# Fitting a minibinder to the helices and strand edge of an ABM domain

An exposed strand edge and a helical surface pose different problems of recognition. The strand offers backbone groups that need hydrogen-bond partners in register, while the helices present an uneven mixture of nonpolar patches, amides and charges. The site on this target, an ABM domain-containing protein from Bacteroidales, combined the two, and a 78-residue minibinder had to complement both at once.

Target sequence: MEKKTIVARAEVLPGKEQEFISKAEPLIQGTRAEEGNISYNLYQNPSNPTAFIFYEEYKDQNAISVHAASAHFQAFGKAIEGLLASELVIESF

Starting binder sequence: PKRIVLPPGGNAALYFLAAAIFLLLLVYPTEEARGVADYYRRFMREVRRRGGPSEEEADEFLERIRERMQEIIRREQQ

Computed backbone of the complex, before any changes:
Amino acid sequence: MEKKTIVARAEVLPGKEQEFISKAEPLIQGTRAEEGNISYNLYQNPSNPTAFIFYEEYKDQNAISVHAASAHFQAFGKAIEGLLASELVIESF
Amino acid sequence: PKRIVLPPGGNAALYFLAAAIFLLLLVYPTEEARGVADYYRRFMREVRRRGGPSEEEADEFLERIRERMQEIIRREQQ
């Protein structure tokens, strides 16, 4: 089984950055508690503060599916209602 | 790299659910997982015709999809 990396890019509406960060905290903590999660970090672009990246590492690809089906993942989707300015881009490596 | 692009606006929970289904299919490209994606697409088509789902209808759908995804994952881990 091979370590997997996910990069998720989000664009947040101007003025909603701190709310997005606050809403992400339960997602971050829940994900880090997953057996298959190696790391889960949210980064904000310092020269474009509405742009964020989640950098995620998992022990194997099954761990990604477990994360995607988790309650904290689904709850985050509900919590960010009205915060996104554009499309969410998810890449797997 | 494989990628998905999700539109902004609308019911964020339902669009974020598309991301979850994408990740499931990335890991398990099975007929069962494709069936979940088909079910999602049919639901979205139906609710768009009506101007969107009720909050209760959306919540029930979200939970139903998550349960189906968990069943698929459980079987694949056997």

In the starting design, the binder's first strand paired with target L88, I90 and S92. Its first helix lay across the target's helical surface from Q61 to E81, and its third helix ran alongside, from target N62 to K78. All structures and binding effects described here were computed, and none was tested by experiment. Each design was made from, and compared with, the best one so far, called the template. Substitutions always refer to the binder.

## 1. V27->P and E63->R

The interaction made by the V27->P, E63->R variant was predicted to lose much of its strength against the template. Binder V27, at the end of the first helix, had rested against target Q61, I64 and S65, while binder E63 in the third helix had only grazed target Q74. The variant could not be placed reliably on the target. Proline lacks a backbone NH and may have distorted the helix end, but this design did not separate the two substitutions.

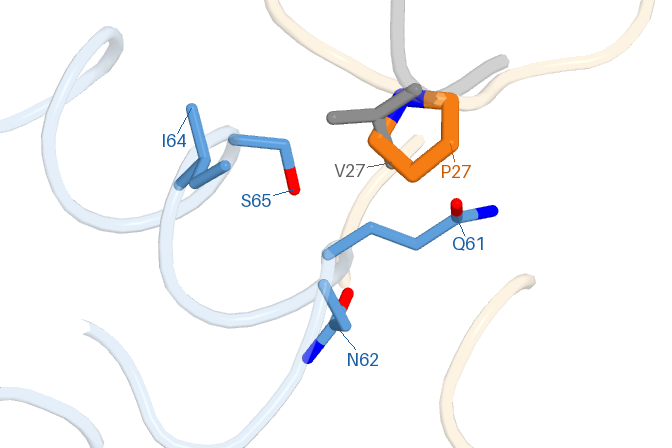
V27->P is shown near target Q61, N62, I64 and S65, with the variant laid onto the earlier pose, the old side chain gray, the new one orange and target residues blue. Throughout, dashed lines are the polar contacts of just the one model drawn; the discussion ignores those that don't recur across predictions.

## 2. P1->Y and I73->V

When P1->Y and I73->V were applied, contact with the target was expected to weaken sharply. The binder's terminal P1 had touched target F93, and its I73 in the third helix had covered target S65 and V66. No dependable bound arrangement emerged afterward. Tyrosine needs more room than proline, and valine has less reach than isoleucine, so either could have spoiled the fit.

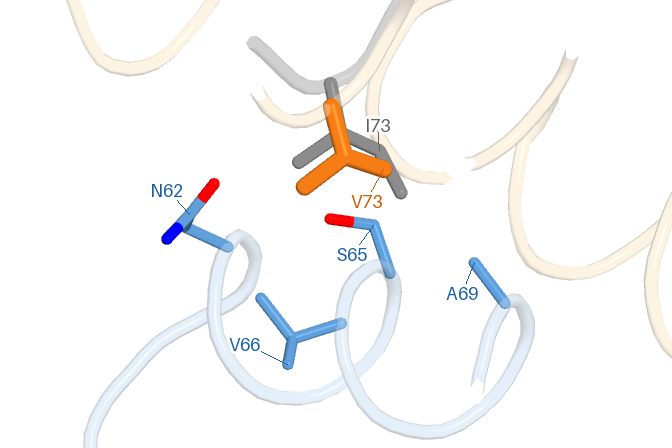
I73->V is shown with target N62, S65, V66 and A69.

## 3. A12->Q

With A12->Q, the predicted affinity of the binder for the target rose. At this position early in the first helix, both residues lay against target E81 and hydrogen-bonded to it through the backbone. The differences appeared elsewhere: binder V5 reached target V89 and binder P8 reached target L84 and E87, while binder L62 left target K78. Glutamine may therefore have helped indirectly, by settling the neighboring strand and loop. This design became the template.

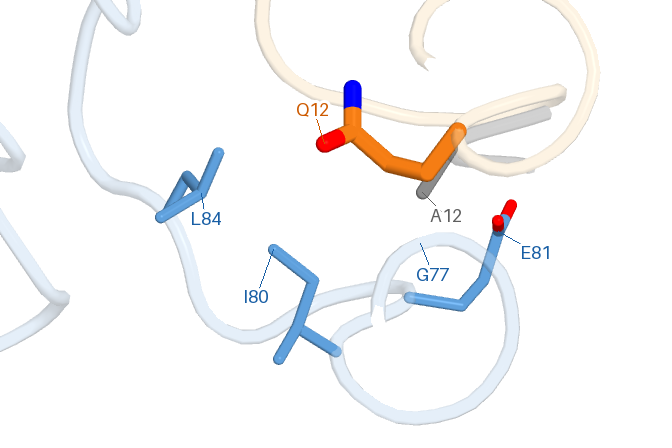
A12->Q is shown with target G77, I80, E81 and L84.

## 4. A20->Y

The modeled interaction of the A20->Y variant lost a great deal of strength against the template. Binder A20, in the first helix, had fitted against target A68 and F73, whereas the tyrosine variant had no well-defined position on the target. A space suited to a methyl group probably could not accept a phenolic ring without forcing the helices apart.

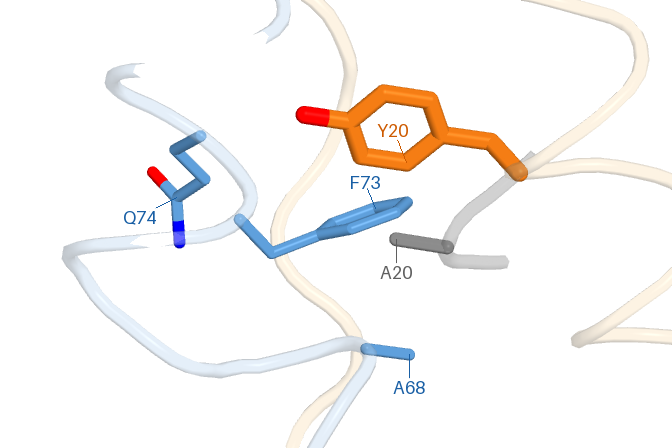
A20->Y is shown with target A68, F73 and Q74.

## 5. Q12->A and R66->N

When Q12->A and R66->N were applied, binding was predicted to weaken severely. Binder Q12 had adjoined target E81. Binder R66, in the third helix, had stretched across target A69, A71 and Q74 and hydrogen-bonded to the A69 backbone. The variant gave no trustworthy complex. Since alanine at position 12 had supported a complex in the starting design, suspicion fell mainly on asparagine, which was probably too short to replace arginine.

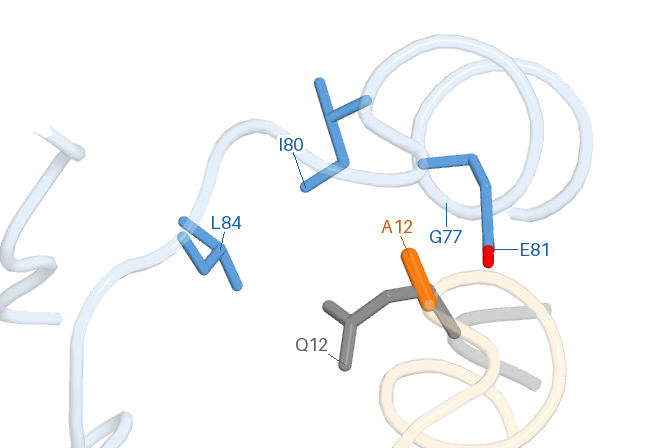
Q12->A is shown with target G77, I80, E81 and L84.

## 6. K2->E

With K2->E, the computed affinity fell. Lysine and glutamate at this position in the binder's first strand made the same backbone hydrogen bond with target S92, and no other contact changed. The substitution reversed a charge, but the contacts did not explain the loss.

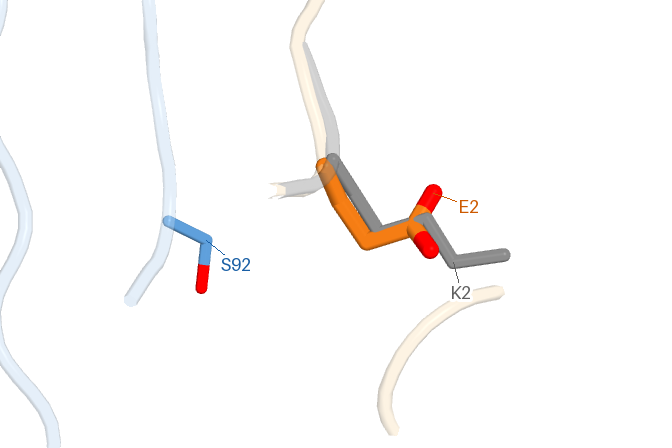
K2->E is shown with target S92.

## 7. F16->V and E63->Q

The interaction made by the F16->V, E63->Q variant was predicted to lose strength against the template. From the first helix, binder F16 had spanned target F73, F76, G77, I80 and L88, of which valine reached only F73 and G77. Binder Q63, like the glutamate before it, merely brushed target Q74.

Binder Q12 gained contact with target L84, and binder A13 formed a backbone hydrogen bond with target G77, but these did not compensate. An underfilled hydrophobic pocket was the likeliest cause, although neither substitution was examined alone.

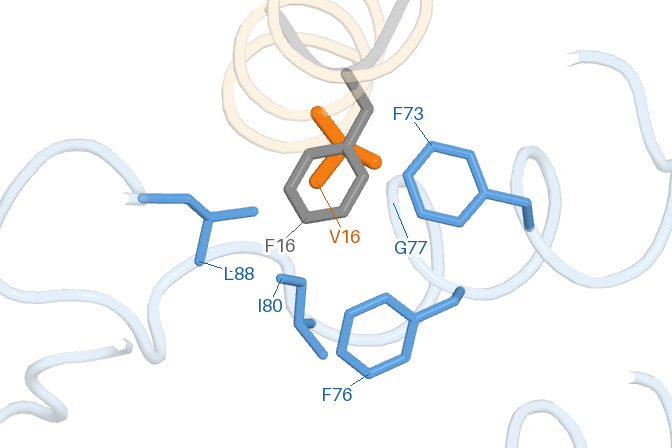
F16->V is shown with target F73, F76, G77, I80 and L88.

## 8. E63->R

When E63->R was applied, contact with the target was expected to weaken. Binder position 63 stayed at the fringe of target Q74, but binder R66 lost its contact with that residue. A second arginine one helical turn away may have repelled R66. The penalty was milder than in design 1, suggesting that proline had contributed there, although the templates differed.

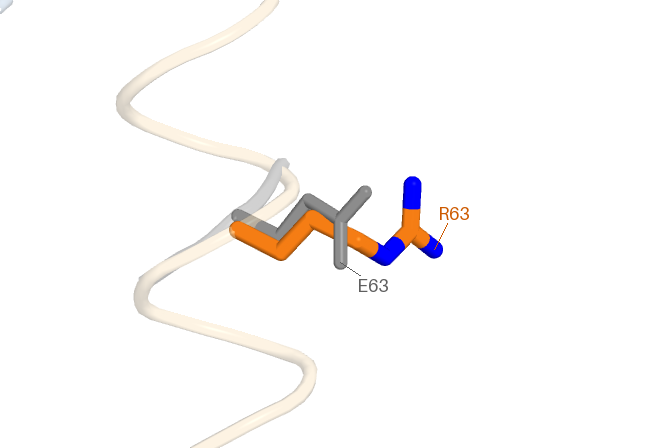
E63->R is shown with no target residue close enough to be drawn.

## 9. L23->M

With L23->M, the predicted affinity fell steeply. Methionine retained leucine's contacts from the first helix to target I64 and A68. Elsewhere, binder A20 parted from target F73, binder Y28 parted from target S65, and binder R3 replaced V5 against target V89. Both side chains are hydrophobic, so shape may have mattered, with branched leucine seating the helix better than flexible methionine. These modest shifts did not fully explain so large a loss.

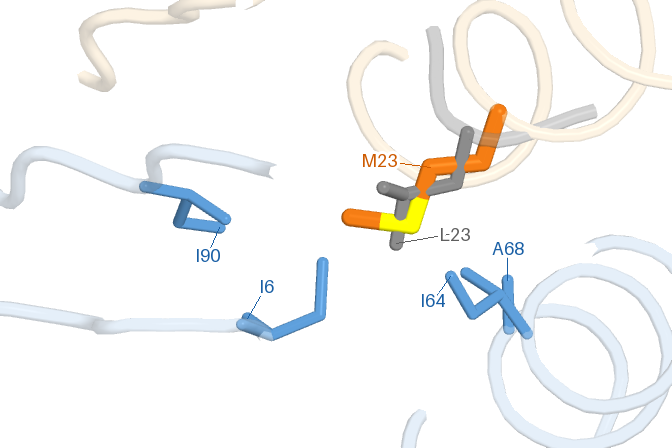
L23->M is shown with target I6, I64, A68 and I90.

## 10. K2->S

The modeled interaction of the K2->S variant was weaker than that of the template. Serine preserved the backbone hydrogen bond with target S92. However, binder I4, V5 and A20 lost their packing against target I90, V89 and F73, respectively, while binder R3 picked up V89. As in design 6, keeping the backbone bond was not enough, which suggested an indirect role for this side chain.

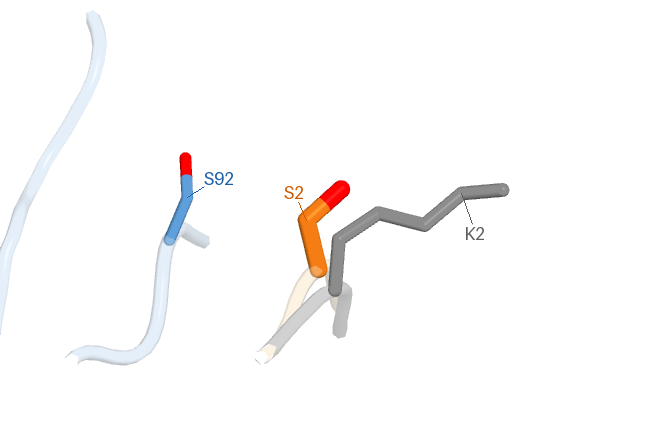
K2->S is shown with target S92.

## 11. I73->M and Q77->N

When I73->M and Q77->N were applied to the third helix, binding was predicted to weaken. Methionine kept isoleucine's contacts with target S65 and V66 and extended to A69. Asparagine hydrogen-bonded to target N62, where glutamine had simply rested, and binder Y28 lost contact with target S65. The added contacts may not have repaid the cost of ordering a flexible side chain or stripping water from an amide, but the two effects could not be separated.

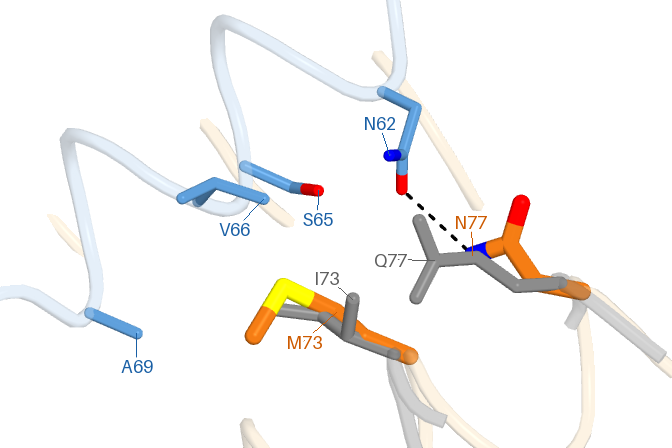
I73->M and Q77->N are shown with target N62, S65, V66 and A69.

## 12. K2->E and A58->R

With K2->E and A58->R, the computed affinity rose. Binder E2 kept the backbone bond to target S92. In the third helix, A58 had made no lasting target contact, whereas R58 formed a salt bridge with target E81 and lay against target K78, despite their like charges. Binder R3 replaced V5 at target V89, and binder V27 reached target N62. Binder I4 lost its packing against target I90, and binder N11 lost a backbone hydrogen bond to target E81.

K2->E alone had been unfavorable on the same template, so the gain pointed to arginine, whose salt bridge presumably outweighed the nearby repulsion. Both substitutions entered the template.

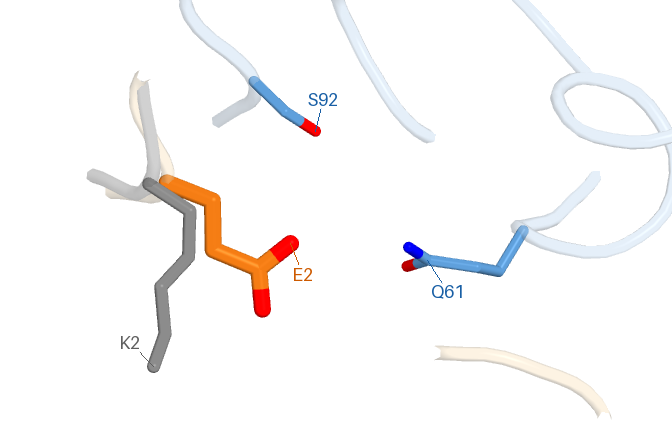
K2->E is shown with target Q61 and S92.

## 13. L6->N

The interaction made by the L6->N variant was predicted to be far weaker than the template's. Binder L6 had both hydrogen-bonded to the backbone of target L88 and packed against it, but asparagine held no persistent contact. Along the same strand, binder E2 and I4 lost their backbone bonds to target S92 and I90, and binder R3 left target E91. New contacts from the first helix to target S65, A68 and L84 did not make up the difference. Leucine's nonpolar side chain probably anchored the whole strand pairing.

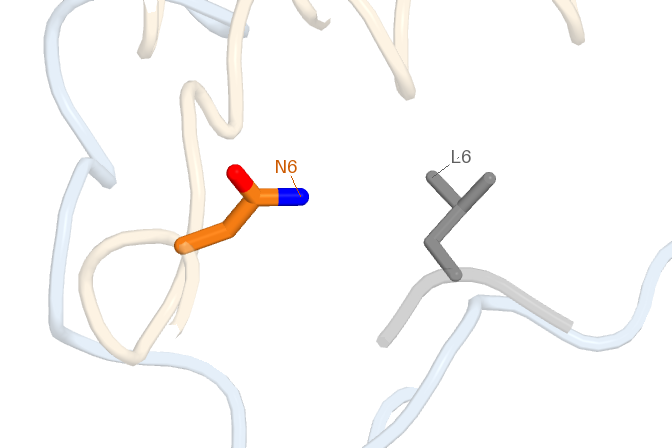
L6->N is shown with the old binder laid onto the new pose and no target residue close enough to be drawn.

## 14. A13->K

When A13->K was applied, contact with the target was expected to weaken greatly. Binder A13, in the first helix, had sat against target K78, and no reliable placement was found for the lysine variant. A long cationic side chain directed at another lysine plausibly brought both crowding and repulsion.

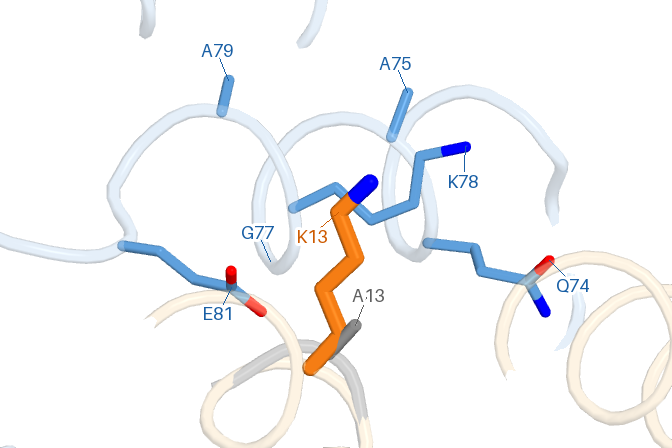
A13->K is shown near target Q74, G77, K78 and E81, with the variant laid onto the earlier pose.

## 15. V27->A

With V27->A, the predicted affinity rose. In the template, binder V27 had touched target Q61 and N62, and alanine retained only Q61. Its binder neighbors gained contacts, however: L23 with target A68, L26 with target Q61, and Y28 with target N62. A small residue that favors helices may have let this end of the first helix approach more closely, without the backbone constraint of proline. This design became the template.

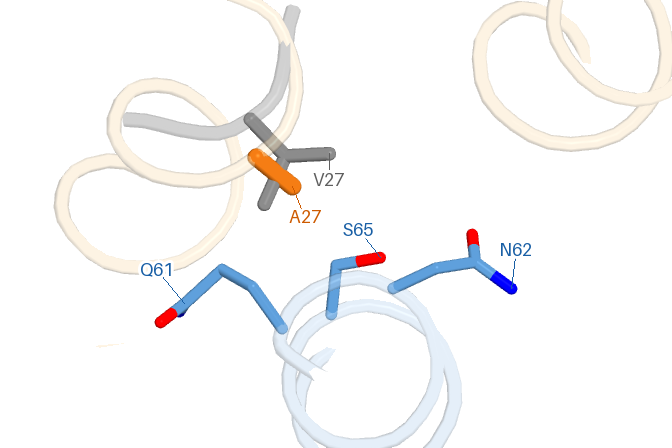
V27->A is shown with target Q61, N62 and S65.

## 16. Y28->T

The modeled interaction of the Y28->T variant lost much of its strength against the template. Binder Y28, in the loop after the first helix, had leaned on target N62 and hydrogen-bonded to it. Threonine made no stable contact, and the binder shifted. Its Q12 engaged target G82 and L83, while its E2 lost the backbone bond to target S92 and its R3 lost both packing and a salt bridge with target E91. A hydroxyl group apparently could not serve here without the reach and surface of the ring.

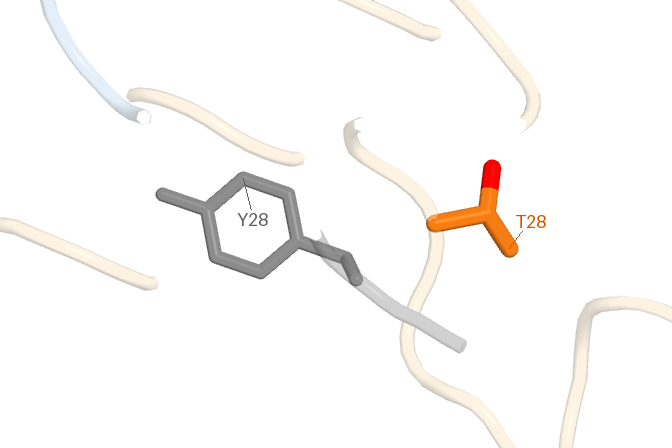
Y28->T is shown with the old binder laid onto the new pose and no target residue close enough to be drawn.

## The final binder and the requirements of the site

Design 15 was the best overall. It carried K2->E, A12->Q, V27->A and A58->R, gave a confidently modeled interface, and was predicted to bind far better than the starting design.

Final binder sequence: PERIVLPPGGNQALYFLAAAIFLLLLAYPTEEARGVADYYRRFMREVRRRGGPSEEERDEFLERIRERMQEIIRREQQ

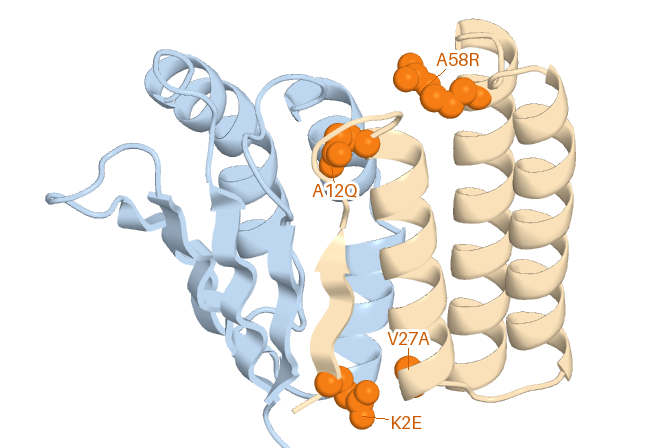
The whole final complex is shown with the target pale blue, the binder pale orange and the side chains that differ from the start as orange spheres.

The predictions favored a binder strand paired through positions 2, 4 and 6 with target S92, I90 and L88, and secured by a nonpolar L6. In the binder's first helix, they favored large hydrophobic residues where the target had room, namely aromatic F16 and branched L23, and alanine at the close approaches of positions 13, 20 and 27.

Around this core, the preferred binder side chains had reach: Q12 and R58 toward target E81, Y28 toward target N62, and probably R66 across target A69 and Q74. Binder D59 paired with target K78, although it was never varied. Binder E2 was carried along with R58, but in single substitutions lysine was preferred there to glutamate or serine.

The predictions argued against bulk at binder position 20, lysine at 13, arginine at 63, methionine at 23, and short polar residues at 6 or 28. Proline at 27 and replacements for F16 or I73 also appeared unfavorable, though only in paired substitutions. Overall, the models favored side chains that let the strand and both contacting helices stay seated together.